User: A phenylalanine on a loop of the Burkholderiales toxin CcdB sits amid the site this nanobody faces, between a strand and a helix. Here are the sequences.

Target: MARFDLYLNPNEDSRNSTPYVVDVQSDHVGSLPTRVVIPLRRSNLLGYTGAPSDLLPSFVIDGEDCFLDTPAMAAVPAGVLGKRIGSLGEFRGLIADARDRLFGGY

Starting nanobody: QVQLQESGGGLVQPGGSLRLSCAASGFTASTWSMGWFRQAPGKEREFVAASIAKYGITNYADSVKGRFTISTDNAKNTVYLQMNSLNSGDTAVYYCAASENYSTNYARESNYKYWGQGTQVTVSS

This is the structural model for those sequences.
Amino acid sequence: MARFDLYLNPNEDSRNSTPYVVDVQSDHVGSLPTRVVIPLRRSNLLGYTGAPSDLLPSFVIDGEDCFLDTPAMAAVPAGVLGKRIGSLGEFRGLIADARDRLFGGY
Amino acid sequence: QVQLQESGGGLVQPGGSLRLSCAASGFTASTWSMGWFRQAPGKEREFVAASIAKYGITNYADSVKGRFTISTDNAKNTVYLQMNSLNSGDTAVYYCAASENYSTNYARESNYKYWGQGTQVTVSS
Repeated sequence: MARFDLYLNPNEDSRNSTPYVVDVQSDHVGSLPTRVVIPLRRSNLLGYTGAPSDLLPSFVIDGEDCFLDTPAMAAVPAGVLGKRIGSLGEFRGLIADARDRLFGGY
Repeated sequence: QVQLQESGGGLVQPGGSLRLSCAASGFTASTWSMGWFRQAPGKEREFVAASIAKYGITNYADSVKGRFTISTDNAKNTVYLQMNSLNSGDTAVYYCAASENYSTNYARESNYKYWGQGTQVTVSS
């Protein structure tokens, strides 16, 4: 379990609109009972019409067009994250800028 | 006004090299999604290379990996495609494409809003 690891959304009720979550919690605090994740939502369900692309970057995951719904980040119990299905680690800078766009004073 | 101007196309022998340029205006190329596509006669336009220079992200079509390199000169606001070991299958009109939106679906033409006019590359003996 590492930062930027990709998982199927553990919430079955939202999995059709939100197929994945990405772990964005620092590995330096990896012993906590929760992980901070950001949901990846299907692009045709974007609720942030006109939102900046640096806040909501798009990804193709297993053939699906998704966007990183950065404002919807949340903590989940570490035990509900199932099998790792991939990683967005090569996009760490893109994801970090989206987080900073949400929380920074830039 | 966003504009893209390709240059550097021409006739080259098999095994030769060519560098295409895409001069960008109206935006900062290094912070946008930039791509190169090509269209051979009688074929659909196909993906060649893409980059998001700010993040050091590059992607290539399998047919050009190891032979082509995309790069960006921030001072000139220009994107390059260095093409080495050219063969007859590389003959095409090459297009520069751009979008301010970030997407890892870099090979999809519909993700690019702005396009240049194209520059012809011909590989023949």

How do they meet?

Reply: That residue is the target's Phe91. The nanobody's CDR2 covers it and reaches the helix bearing Gly93, Leu94 and Asp97, while CDR3 follows the strand from Ser58 to Val60. Numbering runs sequentially along each chain. All structures and effects here are computed, not measured, with each outcome resting on a model's assessment of the interface.

User: What happens with arginine in place of Lys54, in CDR2?

Reply: Predicted affinity is essentially unchanged. Both positively charged side chains form a salt bridge with the target's Asp97. The starting sequence remains the best design so far.

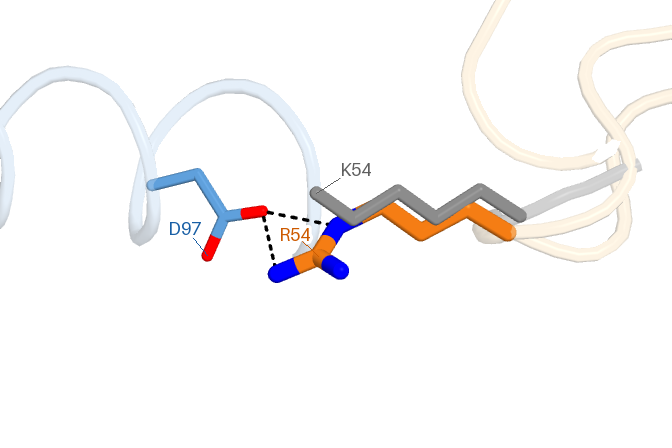
Arginine in place of Lys54 beside Asp97, with the old side chain gray, the new one orange and the target blue. Here and below, any dashes link polar atoms that lie close in one sampled model; the text counts only contacts that most of the models share.

User: And serine in place of Asn105 with methionine in place of Arg108, in CDR3?

Reply: The variant ranks far lower, with no reliable pose. Asn105 rests against the target's Val60, and Arg108 pairs with its Asp65. Neutral methionine cannot keep that salt bridge, though either mutation could be responsible.

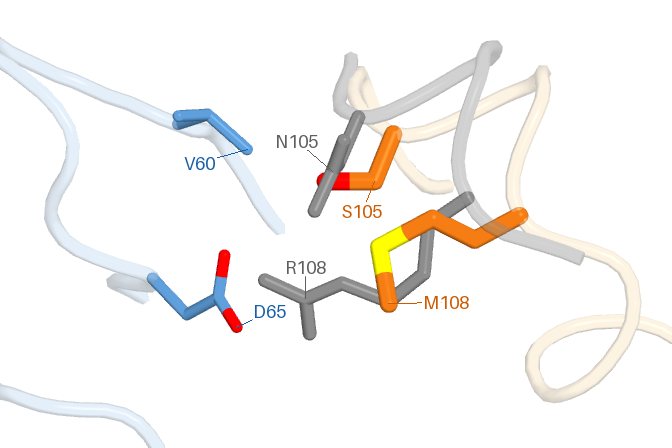
Serine in place of Asn105 and methionine in place of Arg108, with the target's Val60 and Asp65.

User: What about isoleucine in place of Tyr102 and alanine in place of Ser103, also in CDR3?

Reply: The predicted loss is large, and the placement uncertain. Tyr102 lies against the target's Asp54 and Leu94 and bonds backbone to backbone with Ser58, which the binder's Ser103 only grazes. Losing the ring may matter more, but the mutations are not separated.

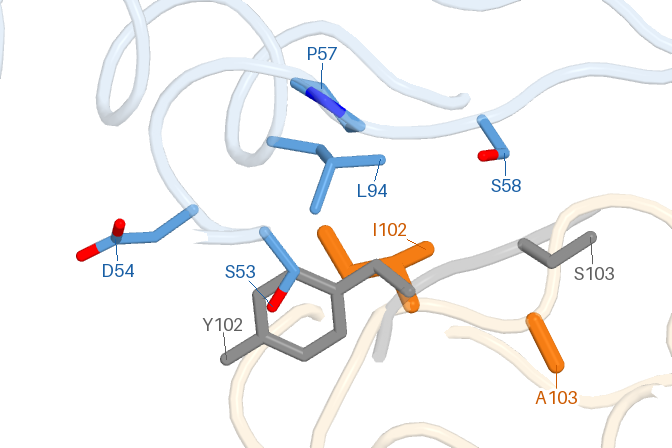
Isoleucine in place of Tyr102 and alanine in place of Ser103, overlaid on the earlier pose near the target's Asp54, Ser58 and Leu94.

User: Phenylalanine in place of Tyr55, in CDR2?

Reply: Predicted affinity falls sharply, and no dependable pose emerges. Tyr55 covers the target's Gly93, Leu94 and Asp97 and hydrogen-bonds to Asp97. Phenylalanine lacks only the hydroxyl, suggesting that this bond is an anchor.

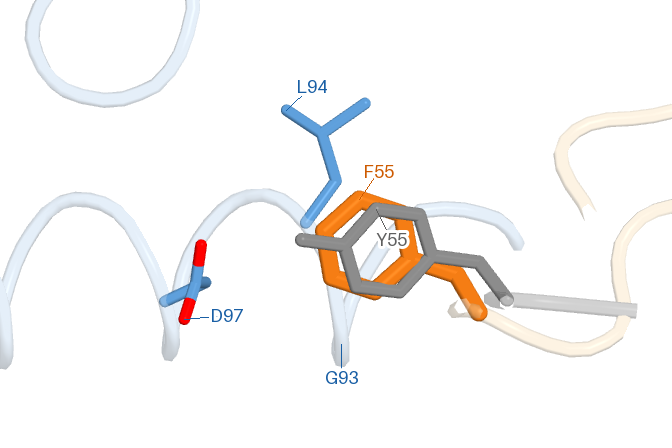
Phenylalanine in place of Tyr55, with the target's Gly93, Leu94 and Asp97.

User: What does arginine in place of Ser103 do?

Reply: It ranks about level. Arginine makes fuller contact with the target's Ser58, but the pose shifts and the binder's Arg108 loses its salt bridge to Asp65. These effects may cancel, and the mutation is not kept.

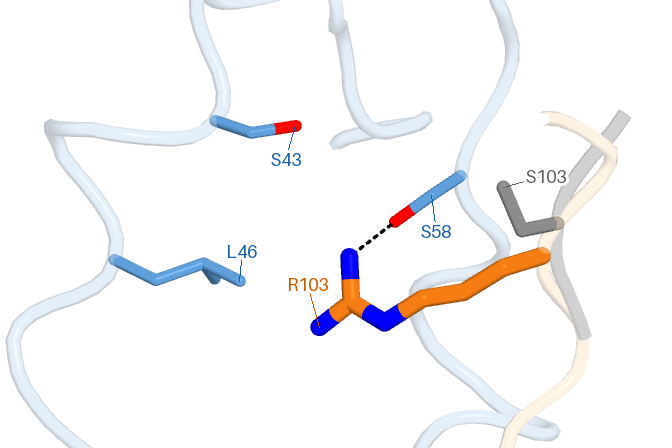
Arginine in place of Ser103, with the target's Ser43, Leu46 and Ser58.

User: And valine in place of Thr104, in CDR3?

Reply: The modelled interface deteriorates, leaving the pose in doubt. Thr104 touches the target's Phe59 and Phe91, pairs backbones with Ser58 and hydrogen-bonds to the backbone of Val60. Valine has a similar shape but no hydroxyl, so it probably forfeits that last bond.

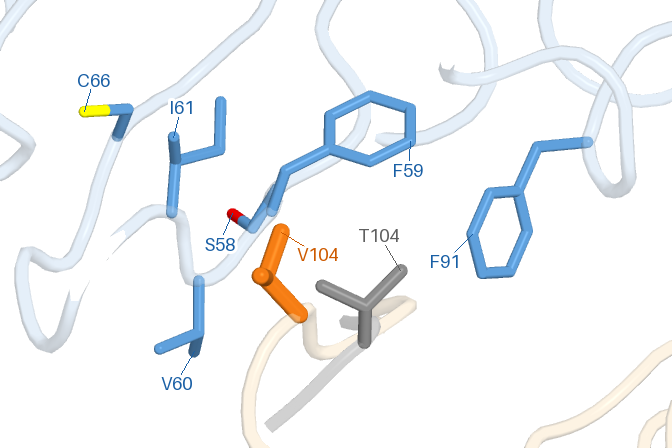
Valine in place of Thr104, overlaid on the earlier pose near the target's Ser58, Phe59, Val60 and Phe91.

User: How about aspartate in place of Asn101, in CDR3, with arginine in place of Ser103?

Reply: This pair is expected to reduce affinity, and has no settled pose. Asn101 originally touches the target's Ser53. Since the arginine alone changes the ranking little, suspicion falls on aspartate, whose charge may suit this acidic surface poorly.

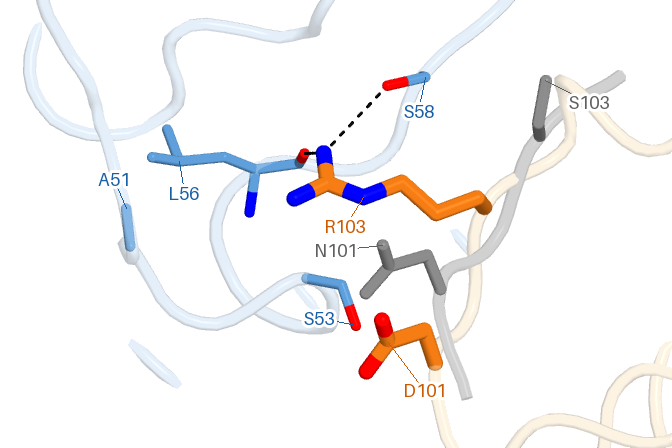
Aspartate in place of Asn101 and arginine in place of Ser103, with the target's Ser53, Leu56 and Ser58.

User: Lysine in place of Asn101, with phenylalanine in place of Tyr102?

Reply: Predicted affinity rises, making this the best design so far, and both mutations carry forward. The pose shifts. Lys101 leaves the target's Ser53 to lie along Ser58 and Val60 and form a salt bridge with Asp65. Phe102 leaves the target's Asp54, nestles against Phe59, Phe91 and Leu94, and pairs backbones with both Ser58 and Val60.

Elsewhere in the binder, Ile52 now meets Phe91, Glu100 loses its hydrogen bond to Ser53, and Thr104 gives up Ser58 and Phe59. Charge pairing and burial of a nonpolar ring could both contribute, and neither mutation can be credited alone.

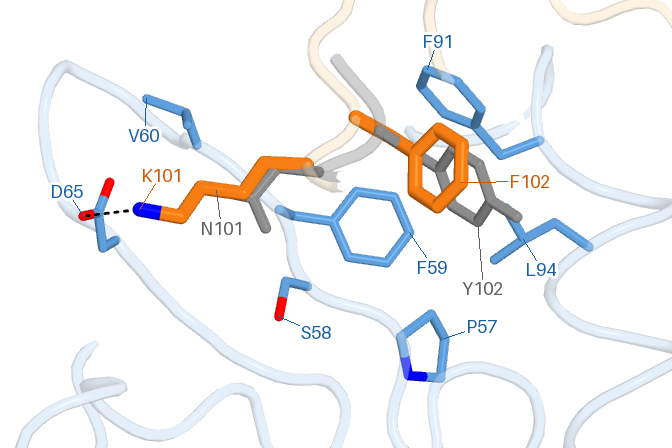
Lysine in place of Asn101 and phenylalanine in place of Tyr102, with the old binder overlaid on the new pose near the target's Phe59, Asp65, Phe91 and Leu94.

User: On that background, what about proline in place of Ser103?

Reply: There is no appreciable predicted change, so serine stays. Either residue just brushes the target's Val60 and Phe91. The binder's Ile57 and Asn59 gain contacts with Glu90, and its Thr104 a backbone bond with Val60, without evident benefit.

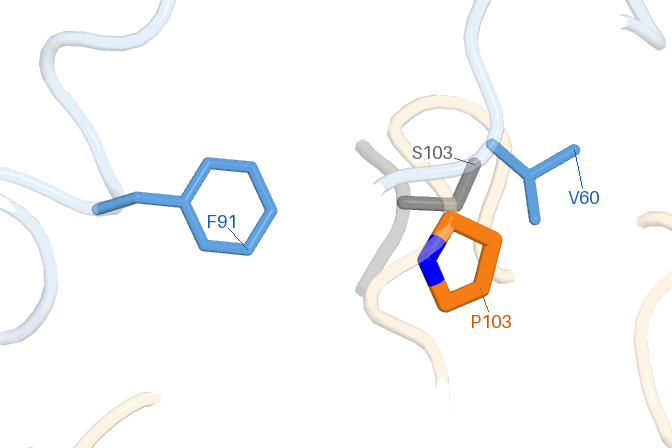
Proline in place of Ser103, with the target's Val60 and Phe91.

User: And proline in place of Ile57, in CDR2?

Reply: The variant ranks much lower and cannot be placed reliably. Ile57 leans on the target's Phe91. Proline may both remove that hydrophobic contact and distort the loop.

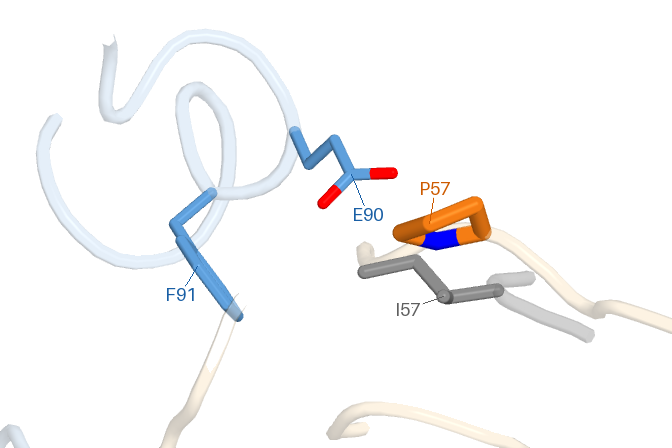
Proline in place of Ile57, with the target's Glu90 and Phe91.

User: What if phenylalanine in place of Tyr55 accompanies proline in place of Ser103?

Reply: A large predicted loss follows. Phe55 still covers the target's Gly93 and Leu94 but loses Asp97, hydrogen bond included. New contacts from the binder's Ile57 to Glu90 and Thr104 to Val60 do not compensate. The proline alone is tolerated, again implicating the missing hydroxyl.

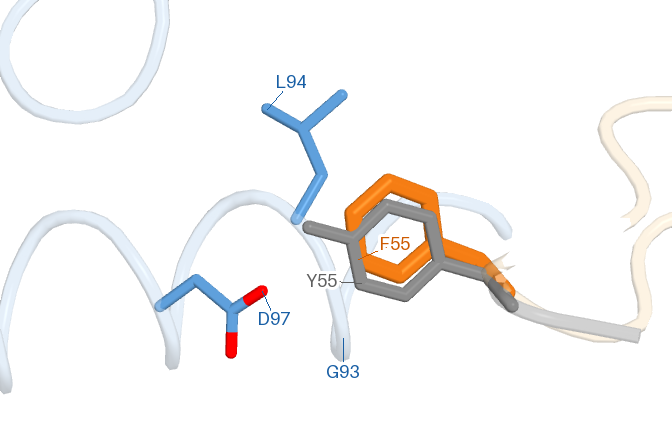
Phenylalanine in place of Tyr55, beside the target's Gly93, Leu94 and Asp97.

User: Isoleucine in place of Phe102?

Reply: The modelled interface deteriorates markedly. Isoleucine keeps the target's Leu94 and Ser58 and picks up Asp54, much like the original tyrosine, but loses Phe59, Phe91 and the backbone bond to Val60. Hydrophobicity alone seems insufficient, and a flat ring probably fits better.

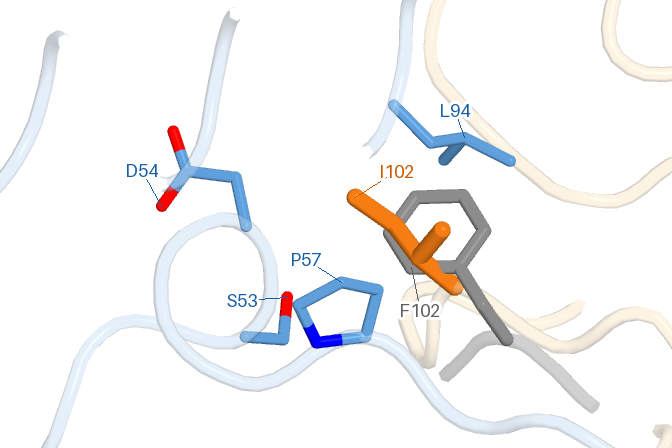
Isoleucine in place of Phe102, with the old binder overlaid on the new pose near the target's Asp54, Pro57 and Leu94.

User: What about leucine in place of Ile52, in CDR2, with tyrosine in place of Lys101?

Reply: Predicted affinity drops steeply, with no trustworthy pose. Tyrosine cannot reproduce lysine's salt bridge to the target's Asp65, and leucine may fit differently against Phe91. Their shares of the loss are unknown.

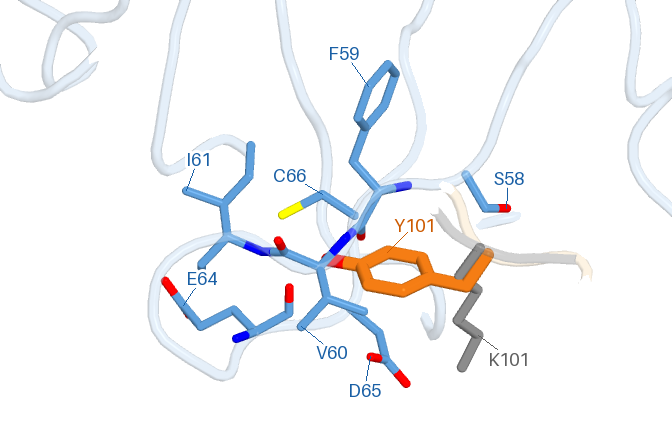
Tyrosine in place of Lys101, overlaid on the earlier pose near the target's Ser58, Val60 and Asp65.

User: And valine in place of Ile52 with asparagine in place of Phe102?

Reply: This ranks far lower, and its position is unresolved. Both original residues touch the target's Phe91. Valine shortens one contact, while asparagine brings a polar amide to a hydrophobic patch, so either could do harm.

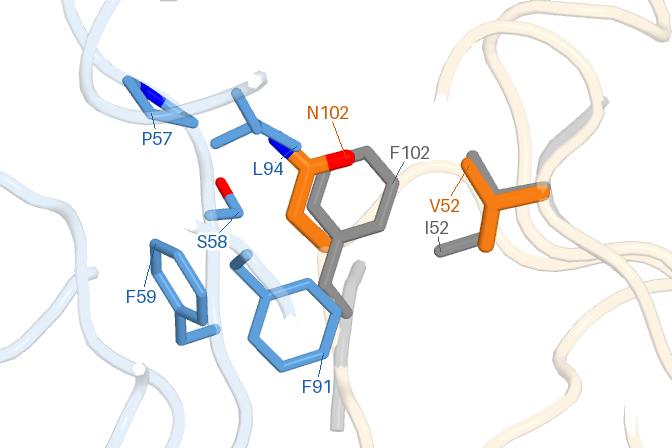
Valine in place of Ile52 and asparagine in place of Phe102, overlaid on the earlier pose near the target's Phe59, Phe91 and Leu94.

User: How does methionine in place of Ile57 fare?

Reply: It is expected to reduce affinity. Methionine keeps the target's Phe91 and also reaches Glu90, so the contacts do not explain the loss.

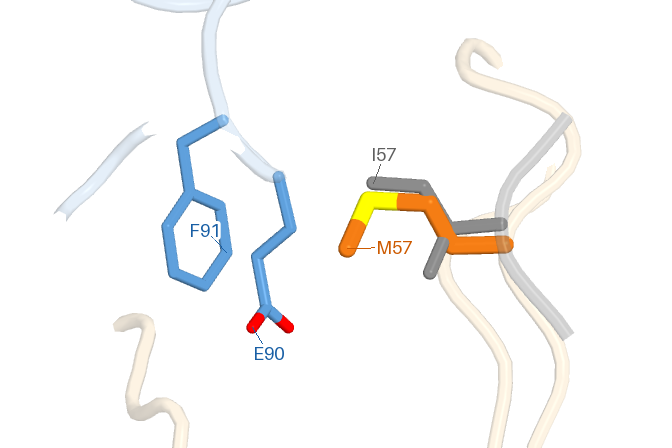
Methionine in place of Ile57, with the target's Glu90 and Phe91.

User: Isoleucine in place of Ser103?

Reply: The predicted loss is large, and the pose unclear. Serine hardly meets the target's Val60 and Phe91, so lost contacts explain little. Given that proline is tolerated here, as is arginine on the starting design, isoleucine's branching near the backbone may be the problem.

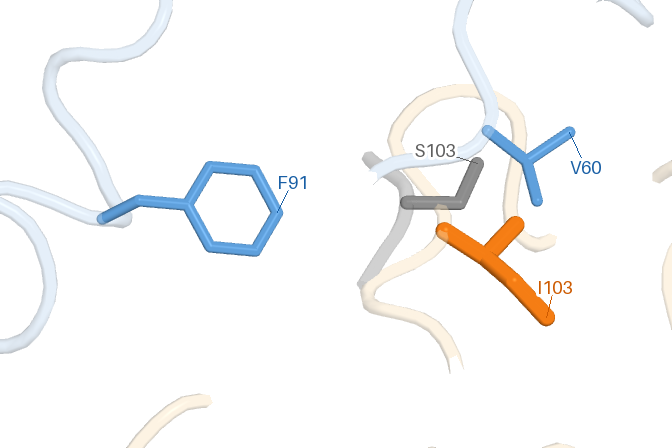
Isoleucine in place of Ser103, with the target's Val60 and Phe91.

User: And arginine in place of Tyr106, in CDR3?

Reply: The modelled interface improves, and the mutation is kept. Tyrosine has no consistent contact with the target, whereas arginine forms a salt bridge with its Glu90. The likely benefit is an added charge pair that sacrifices no steady contact.

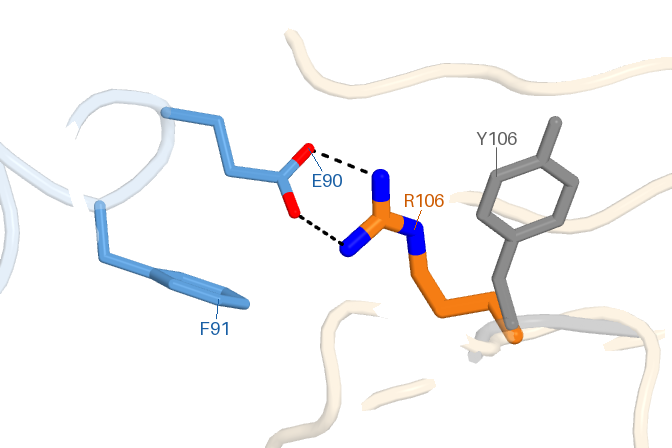
Arginine in place of Tyr106, with the target's Glu90 and Phe91.

User: Which design comes out best overall?

Reply: The one carrying Lys101, Phe102 and Arg106, which ranks far above the start and has a confidently predicted interface.

Its sequence is: QVQLQESGGGLVQPGGSLRLSCAASGFTASTWSMGWFRQAPGKEREFVAASIAKYGITNYADSVKGRFTISTDNAKNTVYLQMNSLNSGDTAVYYCAASEKFSTNRARESNYKYWGQGTQVTVSS

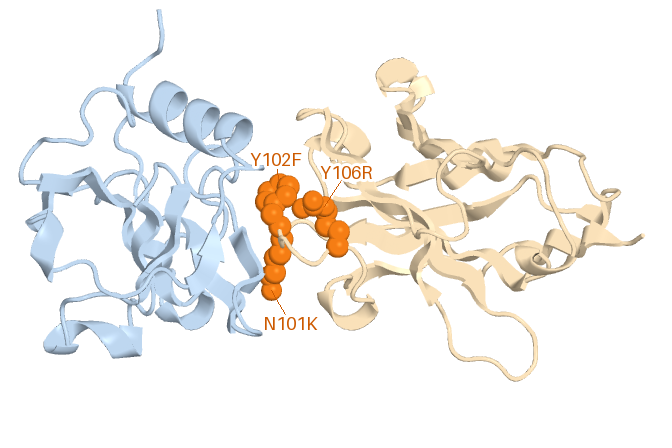
The final complex, with the target pale blue, the binder pale orange and the side chains that differ from the start as orange spheres.

User: So what does this target want from a binder?

Reply: The predictions favor a hydrophobic center ringed by partners for the target's acidic residues. The binder's Phe102 sets an aromatic ring against the target's Phe59, Phe91 and Leu94 while its backbone pairs with the strand, and the binder's Ile52 and Ile57 also cover Phe91. Around them, lysine or arginine at binder position 54 meets Asp97, Lys101 meets Asp65, and Arg106 meets Glu90. Tyr55 supplies both a ring for the target's helix and a hydroxyl for Asp97.

The predictions argue against removing that hydroxyl, placing isoleucine at binder positions 102 or 103, or putting proline or methionine at 57. Valine at 104 is disfavored in the starting pose. Evidence against aspartate or tyrosine at 101, asparagine at 102 and replacements at 52, 105 and 108 is less certain, because it comes only from paired mutations.